User: The target is a two-component system response regulator from unclassified Deltaproteobacteria.

Target sequence: MADDDLDYHLIVKCALEEVGFRGVLQEVRDGAELMDFLNRRGRHKNAKLPDLIILDLNMPVMDGRSALLKINEDPQLRSIPVAVLTTSSSAEDMEFCKRFTGCSFSIKPATYQEWTKSIQKILRICLPSQ

Starting binder: SARREAARDAAFRAFMAGHRFRKSVERSYEARGGTLSREELERILEQLRQMMAREFEKIMRELRAA

The predicted pose of the binder on its target:
């Protein structure tokens, strides 16, 4: 999960636990750190490629739009499902995400029940049967 | 139970109220500044975030175990 706001990392972690997710959640705080993780650079040199990326678009250093472009350009990365989960309601951001195969777009919900439903949907669509 | 669902909703609302408060303080500081240094403000807001995060996690863990 890539998001600069630690509060959203906690919300997603709690929602994953509530729906019975038993996998590993890896946390990064900007697009540059995400790309370092995906390319196994620096402190991520031993990282395994994720089965799913949960991505915020509004991040410092490298925003999520730039990260999504880089992911799509790399043949080894573009097959990884990307769930964009963001505070942006911009039609431009929604249209941007539609250009990428396997990319979903969701707005961060207002209630905890909506968060758990959104996480369940993302897991169902993006992960086969884990 | 309905009591557990209400408790989860209340805990989430409290957590998000703290989140919105900290964002409001940050926006005010960016627009007008303040008497504190940016480093001092960030330290105080991070302490508040950690305290609220611990409480939220505790409540959610207890509700899951029950």
């Amino acid at each position: 999960m890539a998001d600069d706001d630690l509060d959203y990392h906690l919300i997603v972690k709690c929602a994953l636990e509530e729906v019975g997710f038993r996998g590993v959640l890896q946390e990064v705080r900007d697009g540059a750190e995400l790309m370092d993780f995906l390319n196994r650079r620096g402190r991520h040199k031993n990282a395994k490629l994720p089965d799913l990326i949960i991505l915020d678009l509004n991040m410092p250093v490298m925003d999520g739009r730039s990260a999504l472009l880089k992911i799509n350009e790399d043949p080894q990365l573009r097959s990884i499902p990307v769930a964009v989960l963001t505070t942006s309601s911009s039609a431009e951001d929604m249209e941007f995400c539609k250009r990428f195969t396997g990319c979903s777009f969701s707005i961060k919900p207002a209630t905890y029940q909506e968060w758990t439903k959104s996480i369940q949907k993302i897991l169902r669509i993006c992960l086969p049967s884990q | 139970s309905a009591r557990r669902e209400a408790a989860r909703d209340a805990a989430f609302r409290a957590f998000m109220a703290g989140h919105r408060f900290r964002k409001s303080v940050e926006r005010s500081y960016e627009a007008r500044g303040g008497t504190l240094s940016r480093e001092e403000l960030e330290r105080i807001l991070e302490q508040l975030r950690q305290m609220m995060a611990r409480e939220f996690e505790k409540i959610m863990r207890e509700l899951r175990a029950a």

Model: Every structure and binding outcome here is a computer prediction, not a measurement.

User: Would you expect F12->N/M60->W to loosen this binder's hold on the target?

Model: Yes, the predicted hold loosens greatly. In the parent, here the starting binder, F12 on helix 1 nestles against target I11, T111, Y112 and W115, and M60 on helix 2 also meets target Y112. The candidate cannot be placed reliably. Polar asparagine probably suits that greasy patch poorly, and tryptophan may crowd it, but the two effects cannot be separated.

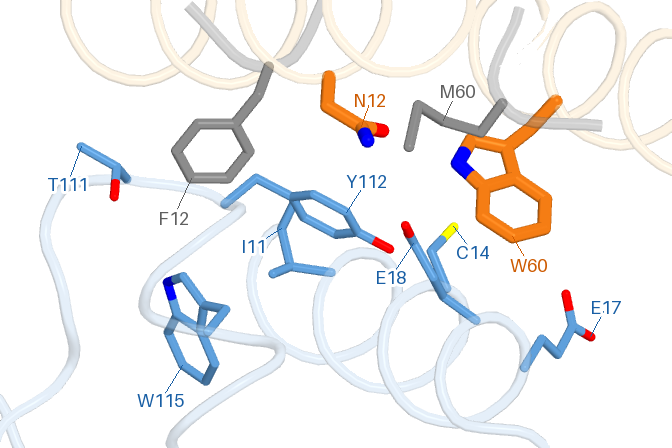
F12->N/M60->W near target I11, Y112 and W115, with old side chains gray, new ones orange and target residues blue. In every panel, a dashed line is a polar contact in that particular model; the discussion ignores those that don't recur across predictions.

User: How is binding affected by R13->E/M60->I?

Model: Predicted binding hardly changes, so the parent stays. Binder position 13, on helix 1, has no lasting contact either way, and isoleucine at 60 rests on target Y112 as methionine does. Binder E5 now touches target Q113, and binder D9 hydrogen-bonds to the backbone of target Y112 and Q113, without a net benefit.

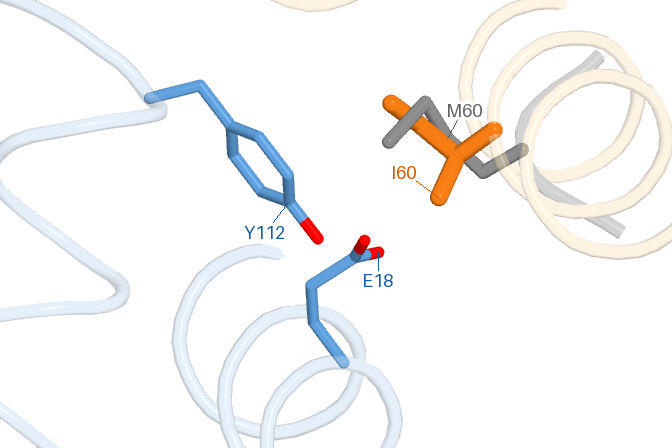
M60->I beside target E18 and Y112.

User: Is R49->W an upgrade?

Model: No, it is a predicted downgrade. The parent's R49, on helix 2, lies against target L6 and D7, while the candidate's placement is uncertain. A flexible, positive side chain plausibly suits this acidic edge better than a bulky ring.

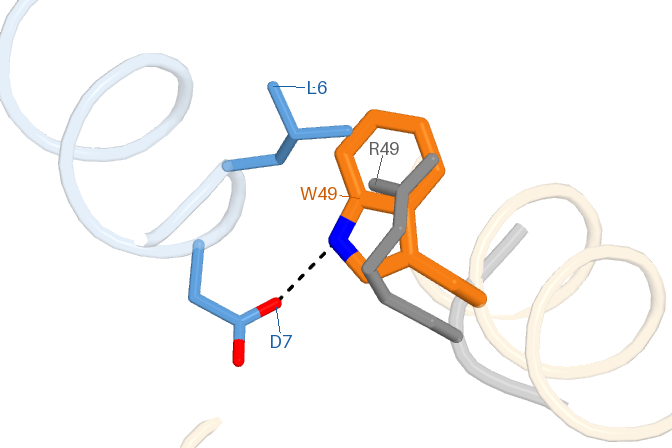
R49->W beside target L6 and D7.

User: Can the E5->D/E46->D candidate out-bind the parent?

Model: Yes, it is predicted to, and it becomes the parent. On helix 1, binder D5 grazes target Q113, where E5 has no stable contact. Position 46 on helix 2 stays out of contact. Binder D9 gains hydrogen bonds to the backbone of target Y112 and Q113 and to the Q113 side chain. The shorter acid at 5 may help this end settle, though neither mutation is tested alone.

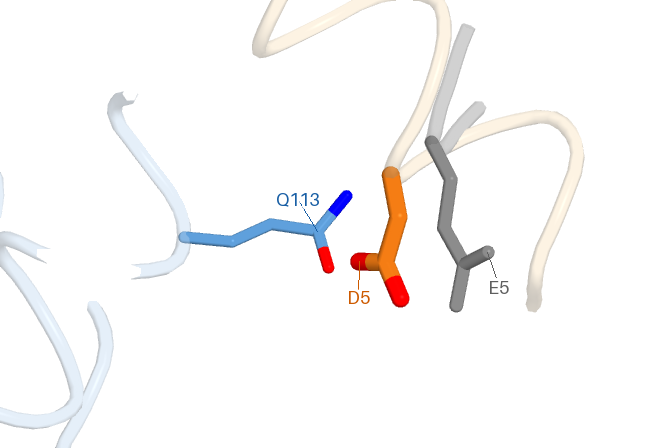
E5->D beside target Q113.

User: Is it correct to say that the K58->R candidate outperforms the parent?

Model: No, predicted binding is on par, and the mutation is not kept. Neither positive side chain at this helix 2 position engages the target. A salt bridge appears between binder E57 and target K13 but brings no evident gain.

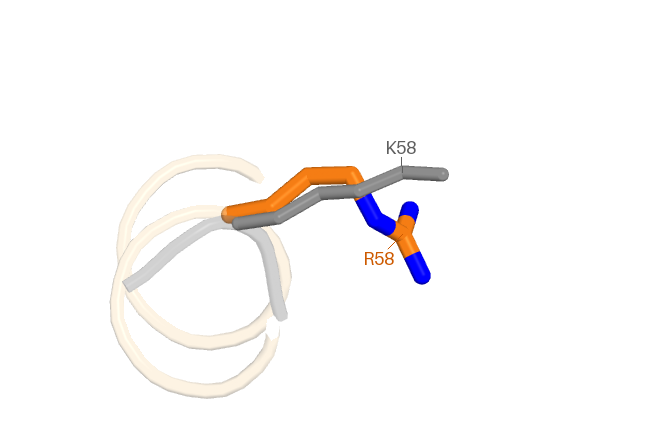
K58->R, with no target residue close enough to draw.

User: Would you expect R22->I to loosen the hold?

Model: Yes, the modelled hold is far looser. The parent's R22, on helix 1, forms a salt bridge with target D7. Isoleucine has neither the charge nor the reach for that, which may be why no dependable binding arrangement emerges.

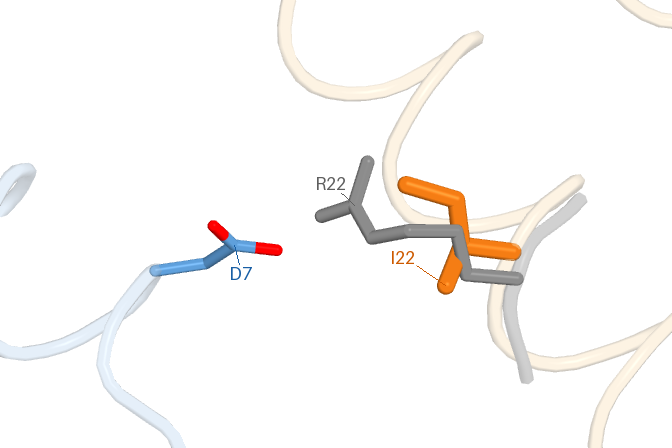
R22->I beside target D7.

User: How does F15->D/E57->I affect binding?

Model: Very negatively, in the prediction. The parent's F15, on helix 1, covers target D7, L10 and I11, and its E57, on helix 2, leans on target L10. The candidate has no clear docking position. Aspartate would remove a hydrophobic ring and put negative charge near target D7, a likely penalty, although E57->I may contribute.

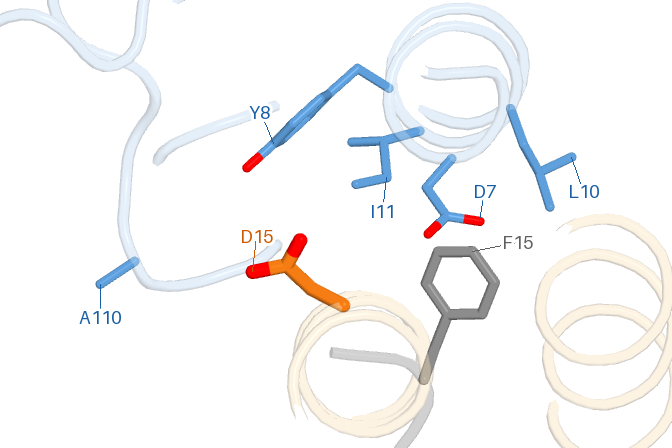
F15->D laid onto the parent's pose, near target D7, L10 and I11.

User: Is F56->R an upgrade?

Model: No, it is a large predicted downgrade. Binder F56, on helix 2, sits against target L10 and C14, and with arginine the complex is too uncertain to read. Burying a charge on that nonpolar surface is probably costly.

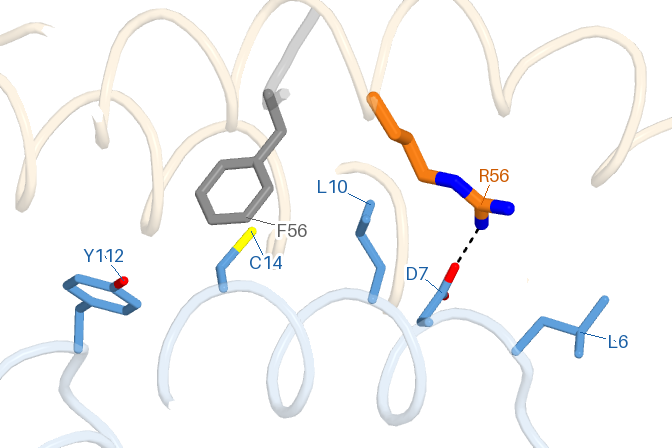
F56->R near target L10, C14 and Y112.

User: Can the R8->Y candidate out-bind the parent?

Model: No, its predicted binding falls short. Binder R8, on helix 1, touches target Y112 and forms a salt bridge with target E18. Tyrosine keeps only the Y112 contact, and binder D9 loses its hold on the side chain of target Q113. These lost polar contacts seem to outweigh a new hydrogen bond from binder R64 to the backbone of target C14.

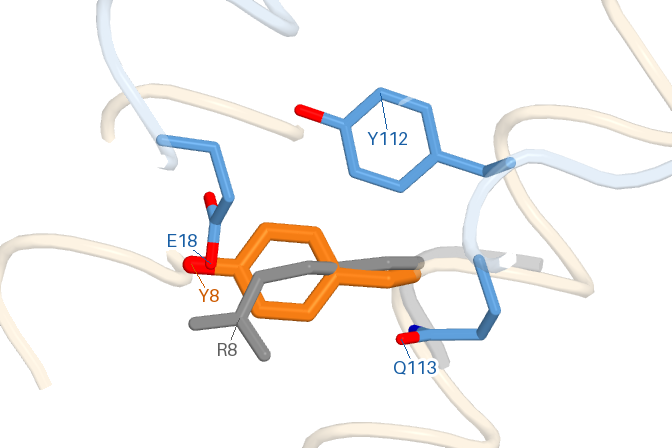
R8->Y near target E18, Y112 and Q113.

User: Is it correct that R22->T/E57->V outperforms the parent?

Model: No, it is predicted to underperform by a wide margin. Threonine cannot reproduce the salt bridge from binder R22 to target D7, and valine shortens the side chain that rests on target L10. No trustworthy structure results. Losing R22 could be enough, given R22->I, but valine's share is unknown.

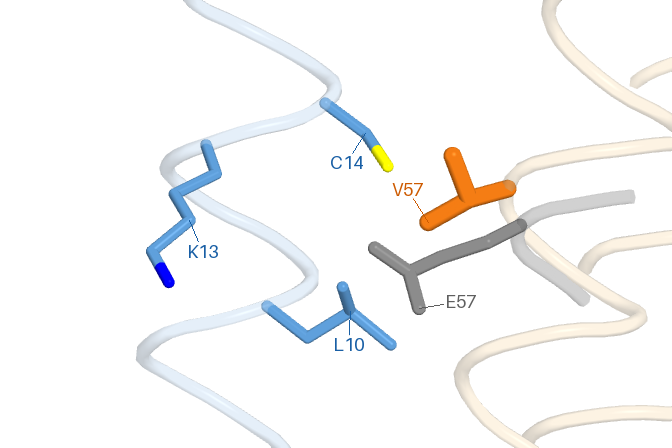
E57->V near target L10, K13 and C14.

User: Would you expect D5->A/M60->I to loosen the hold?

Model: Yes, the computed hold loosens. Binder A5 loses the light touch on target Q113, and binder D9 lets go of that same side chain. Binder I60 still meets target Y112, now joined by binder F56, and binder E57 pairs with target K13. Since M60->I appears in an earlier tie, suspicion falls on the alanine.

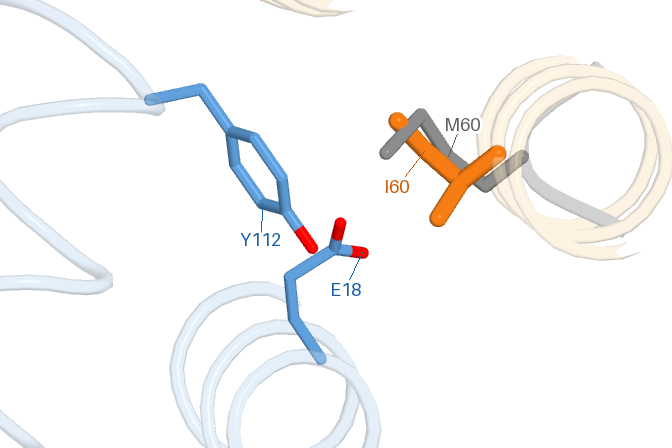
M60->I beside target E18 and Y112.

User: How is binding affected by M16->L/R49->M?

Model: Predicted binding drops sharply. In the parent, M16 on helix 1 only brushes target Y8 and I11, while R49 lies on target L6 and D7. The candidate finds no convincing fit. Removing a positive charge near target D7 may hurt, as with R49->W, but the leucine could matter too.

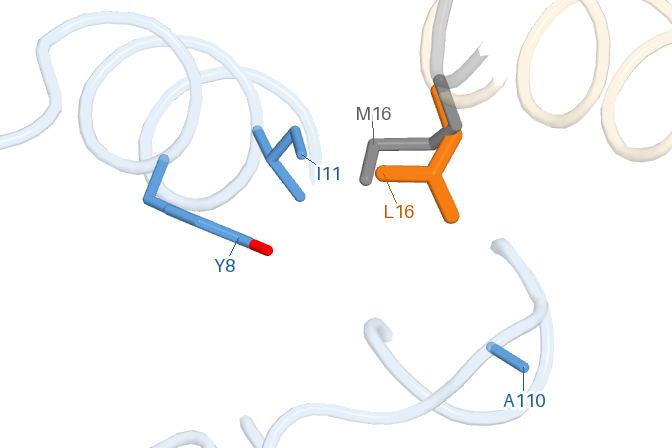
M16->L near target Y8, I11 and A110.

User: Is H19->R/R49->V an upgrade?

Model: No, it is a steep downgrade in the prediction. The parent's H19, on helix 1, hydrogen-bonds to target D7 and touches target Y8. Together with the loss of R49, this changes two partners of target D7 at once, and the new contacts cannot be resolved. Arginine at 19 apparently cannot stand in for the one removed at 49.

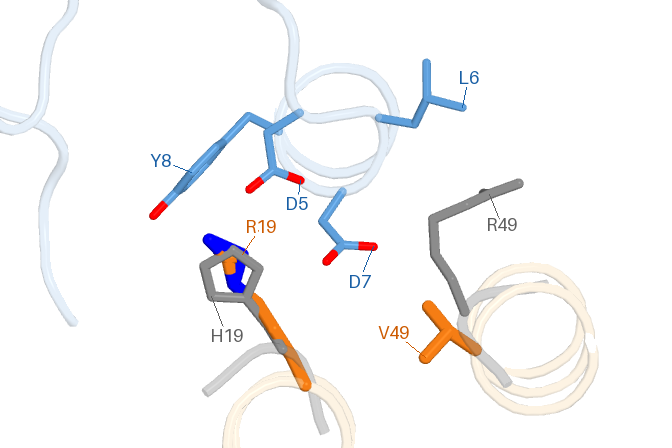
H19->R/R49->V near target D5, L6, D7 and Y8.

User: Can the D9->Y candidate out-bind the parent?

Model: No, it is expected to fall far short. Binder D9, on helix 1, hydrogen-bonds to the backbone of target Y112 and Q113 and to the Q113 side chain. A small carboxylate suits the exposed backbone amides at the start of a helix. Tyrosine probably cannot fill that role, and the candidate's position on the target is unclear.

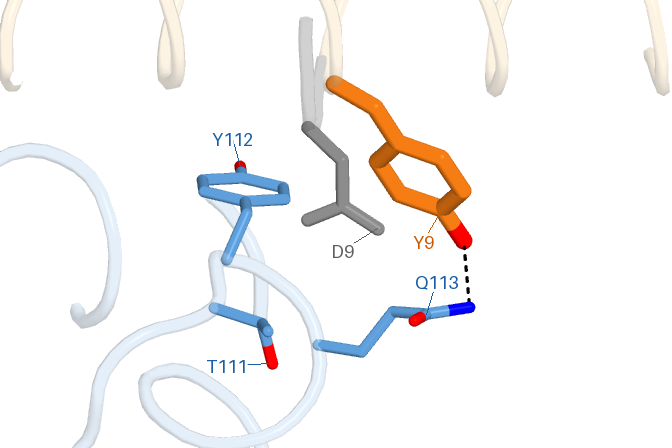
D9->Y near target T111, Y112 and Q113.

User: Is it correct to say that R8->Q outperforms the parent?

Model: Correct; it is predicted to bind better and becomes the parent. Binder Q8 stays on target Y112 and trades the salt bridge for hydrogen bonds to target E18 and Q113. Binder R4 and R64 take up salt bridges with target E18, while binder D9 loses its hydrogen bond to the target Q113 side chain. Linking E18 and Q113, which tyrosine does not do, seems more useful here than carrying a charge.

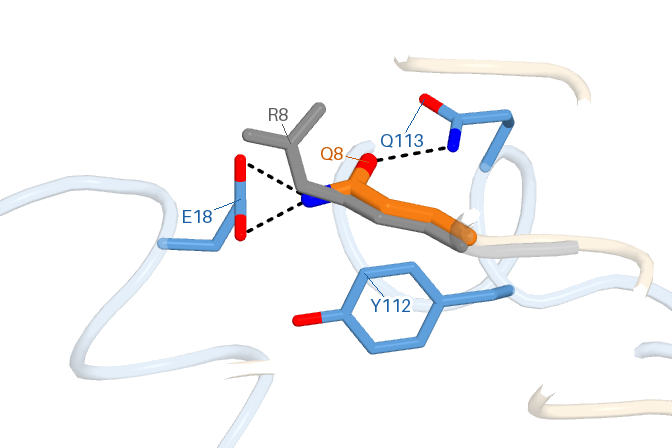
R8->Q near target E18, Y112 and Q113.

User: Would you expect A11->V/R22->L to loosen the hold?

Model: Yes, it loosens in the prediction. Binder position 11, on helix 1, makes no lasting contact either way, and leucine at 22 gives up the salt bridge to target D7. Binder R49 pairs with that acid instead and binder F12 reaches target A110, but binder H19 slips off target Y8 and binder E57 nears the like-charged target E17. Losing R22 is again the likeliest cause.

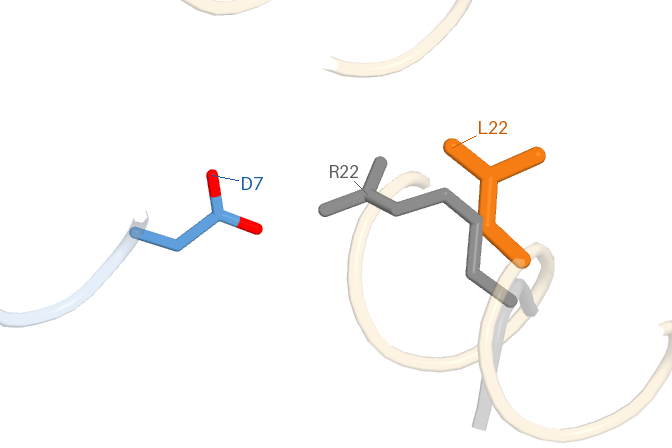
R22->L beside target D7.

User: How does H19->Y/R64->K affect binding?

Model: Negatively, as modelled. Binder Y19 touches target D5, D7 and Y8, but hydrogen-bonds to D5 where histidine bonds to D7. On helix 2, binder R64's salt bridges with target E17 and E18 give way to a lysine hydrogen bond with the E17 backbone. Either change could account for the decline.

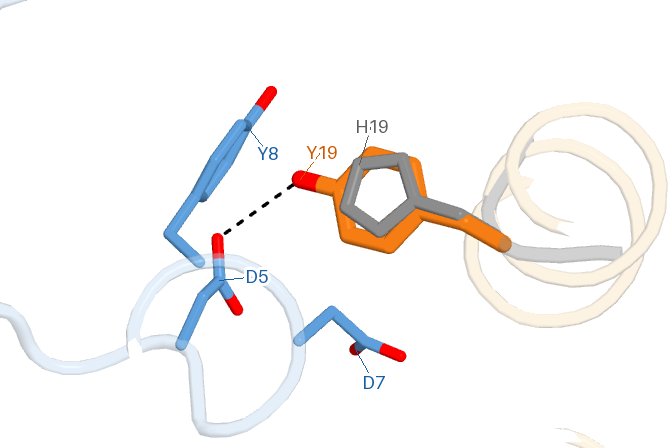
H19->Y near target D5, D7 and Y8.

User: Is R4->L/D9->S an upgrade?

Model: No, it is a major predicted downgrade. Leucine at 4, on helix 1, drops the salt bridge to target E18. Serine at 9 hydrogen-bonds to target Q113 but lacks aspartate's backbone bonds, and binder D5 and Q8 lose their links to Q113. Together with D9->Y, this points to the aspartate, without clearing the leucine.

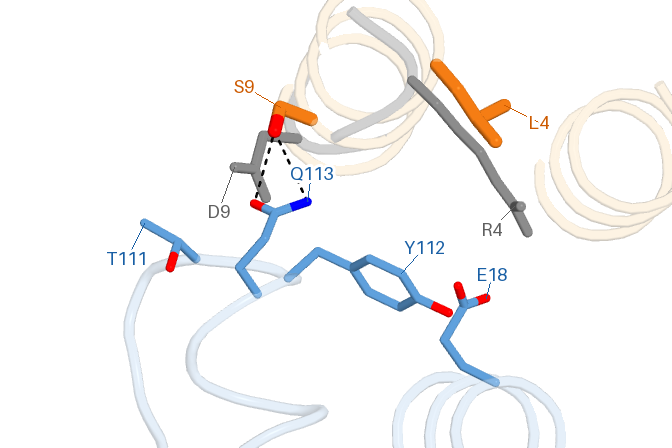
R4->L/D9->S near target E18, Y112 and Q113.

User: Can the M52->Q/M60->I candidate out-bind the parent?

Model: Yes, it is predicted to, and both mutations are kept. Binder position 52, on helix 2, has no stable contact before or after, and I60 retains target Y112. Binder F12 gains target A110 and binder F56 gains target Y112, although binder R4 loses its bridge to target E18 and binder R61 approaches the positive target K13. Closer hydrophobic packing may help, but M60->I also appears in a tie and a loss, so the contacts do not fully explain the gain.

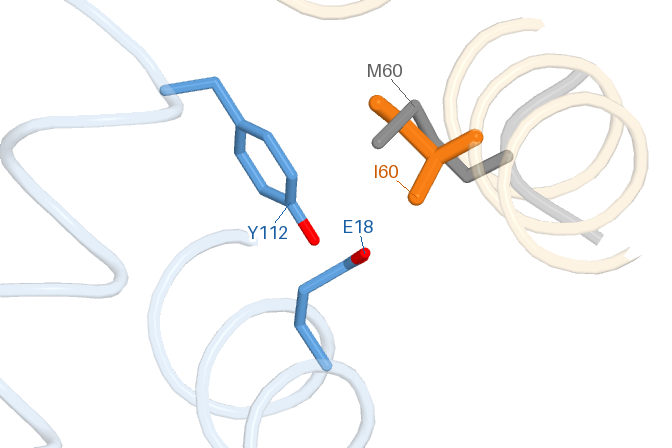
M60->I beside target E18 and Y112.

User: Which design is best overall?

Model: That candidate, which carries E5->D/R8->Q/E46->D/M52->Q/M60->I. It is predicted to bind far better than the starting binder, with a confidently modelled interface.

Final binder: SARRDAAQDAAFRAFMAGHRFRKSVERSYEARGGTLSREELERILDQLRQMQAREFEKIIRELRAA

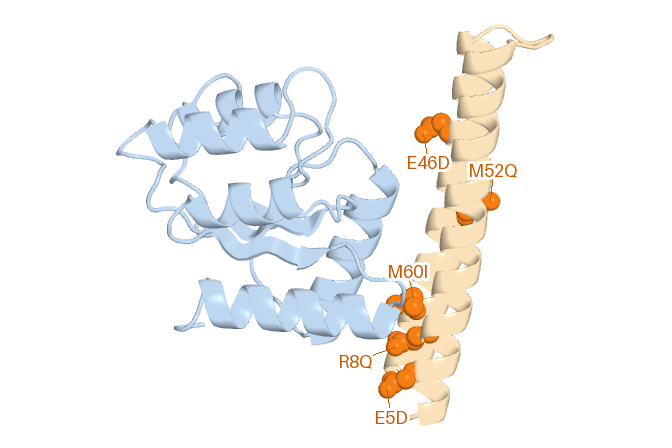
The final complex, with the target pale blue, the binder pale orange and side chains that differ from the start as orange spheres.

User: What does this target want from a binder?

Model: The predictions favor a hydrophobic center, with binder F12, F15 and F56 covering target L10, I11, C14, Y112 and W115, and isoleucine or methionine at 60 against target Y112.

On one flank, they favor positive or hydrogen-bonding side chains around target D5 and D7, supplied by binder H19, R22, K23 and R49, though K23 is never varied. On the other, they favor compact polar residues: binder D9 on the backbone of target Y112 and Q113, binder D5 beside target Q113, and binder Q8 linking target E18 and Q113. Nearby, binder R64 pairs with target E17 and E18.

They disfavor polar or charged replacements for the central phenylalanines, uncharged residues at binder positions 22 and 49, tyrosine at 8, and giving up aspartate at 9. The evidence is most direct at binder positions 8, 9, 22, 49 and 56, where single mutations isolate the effect.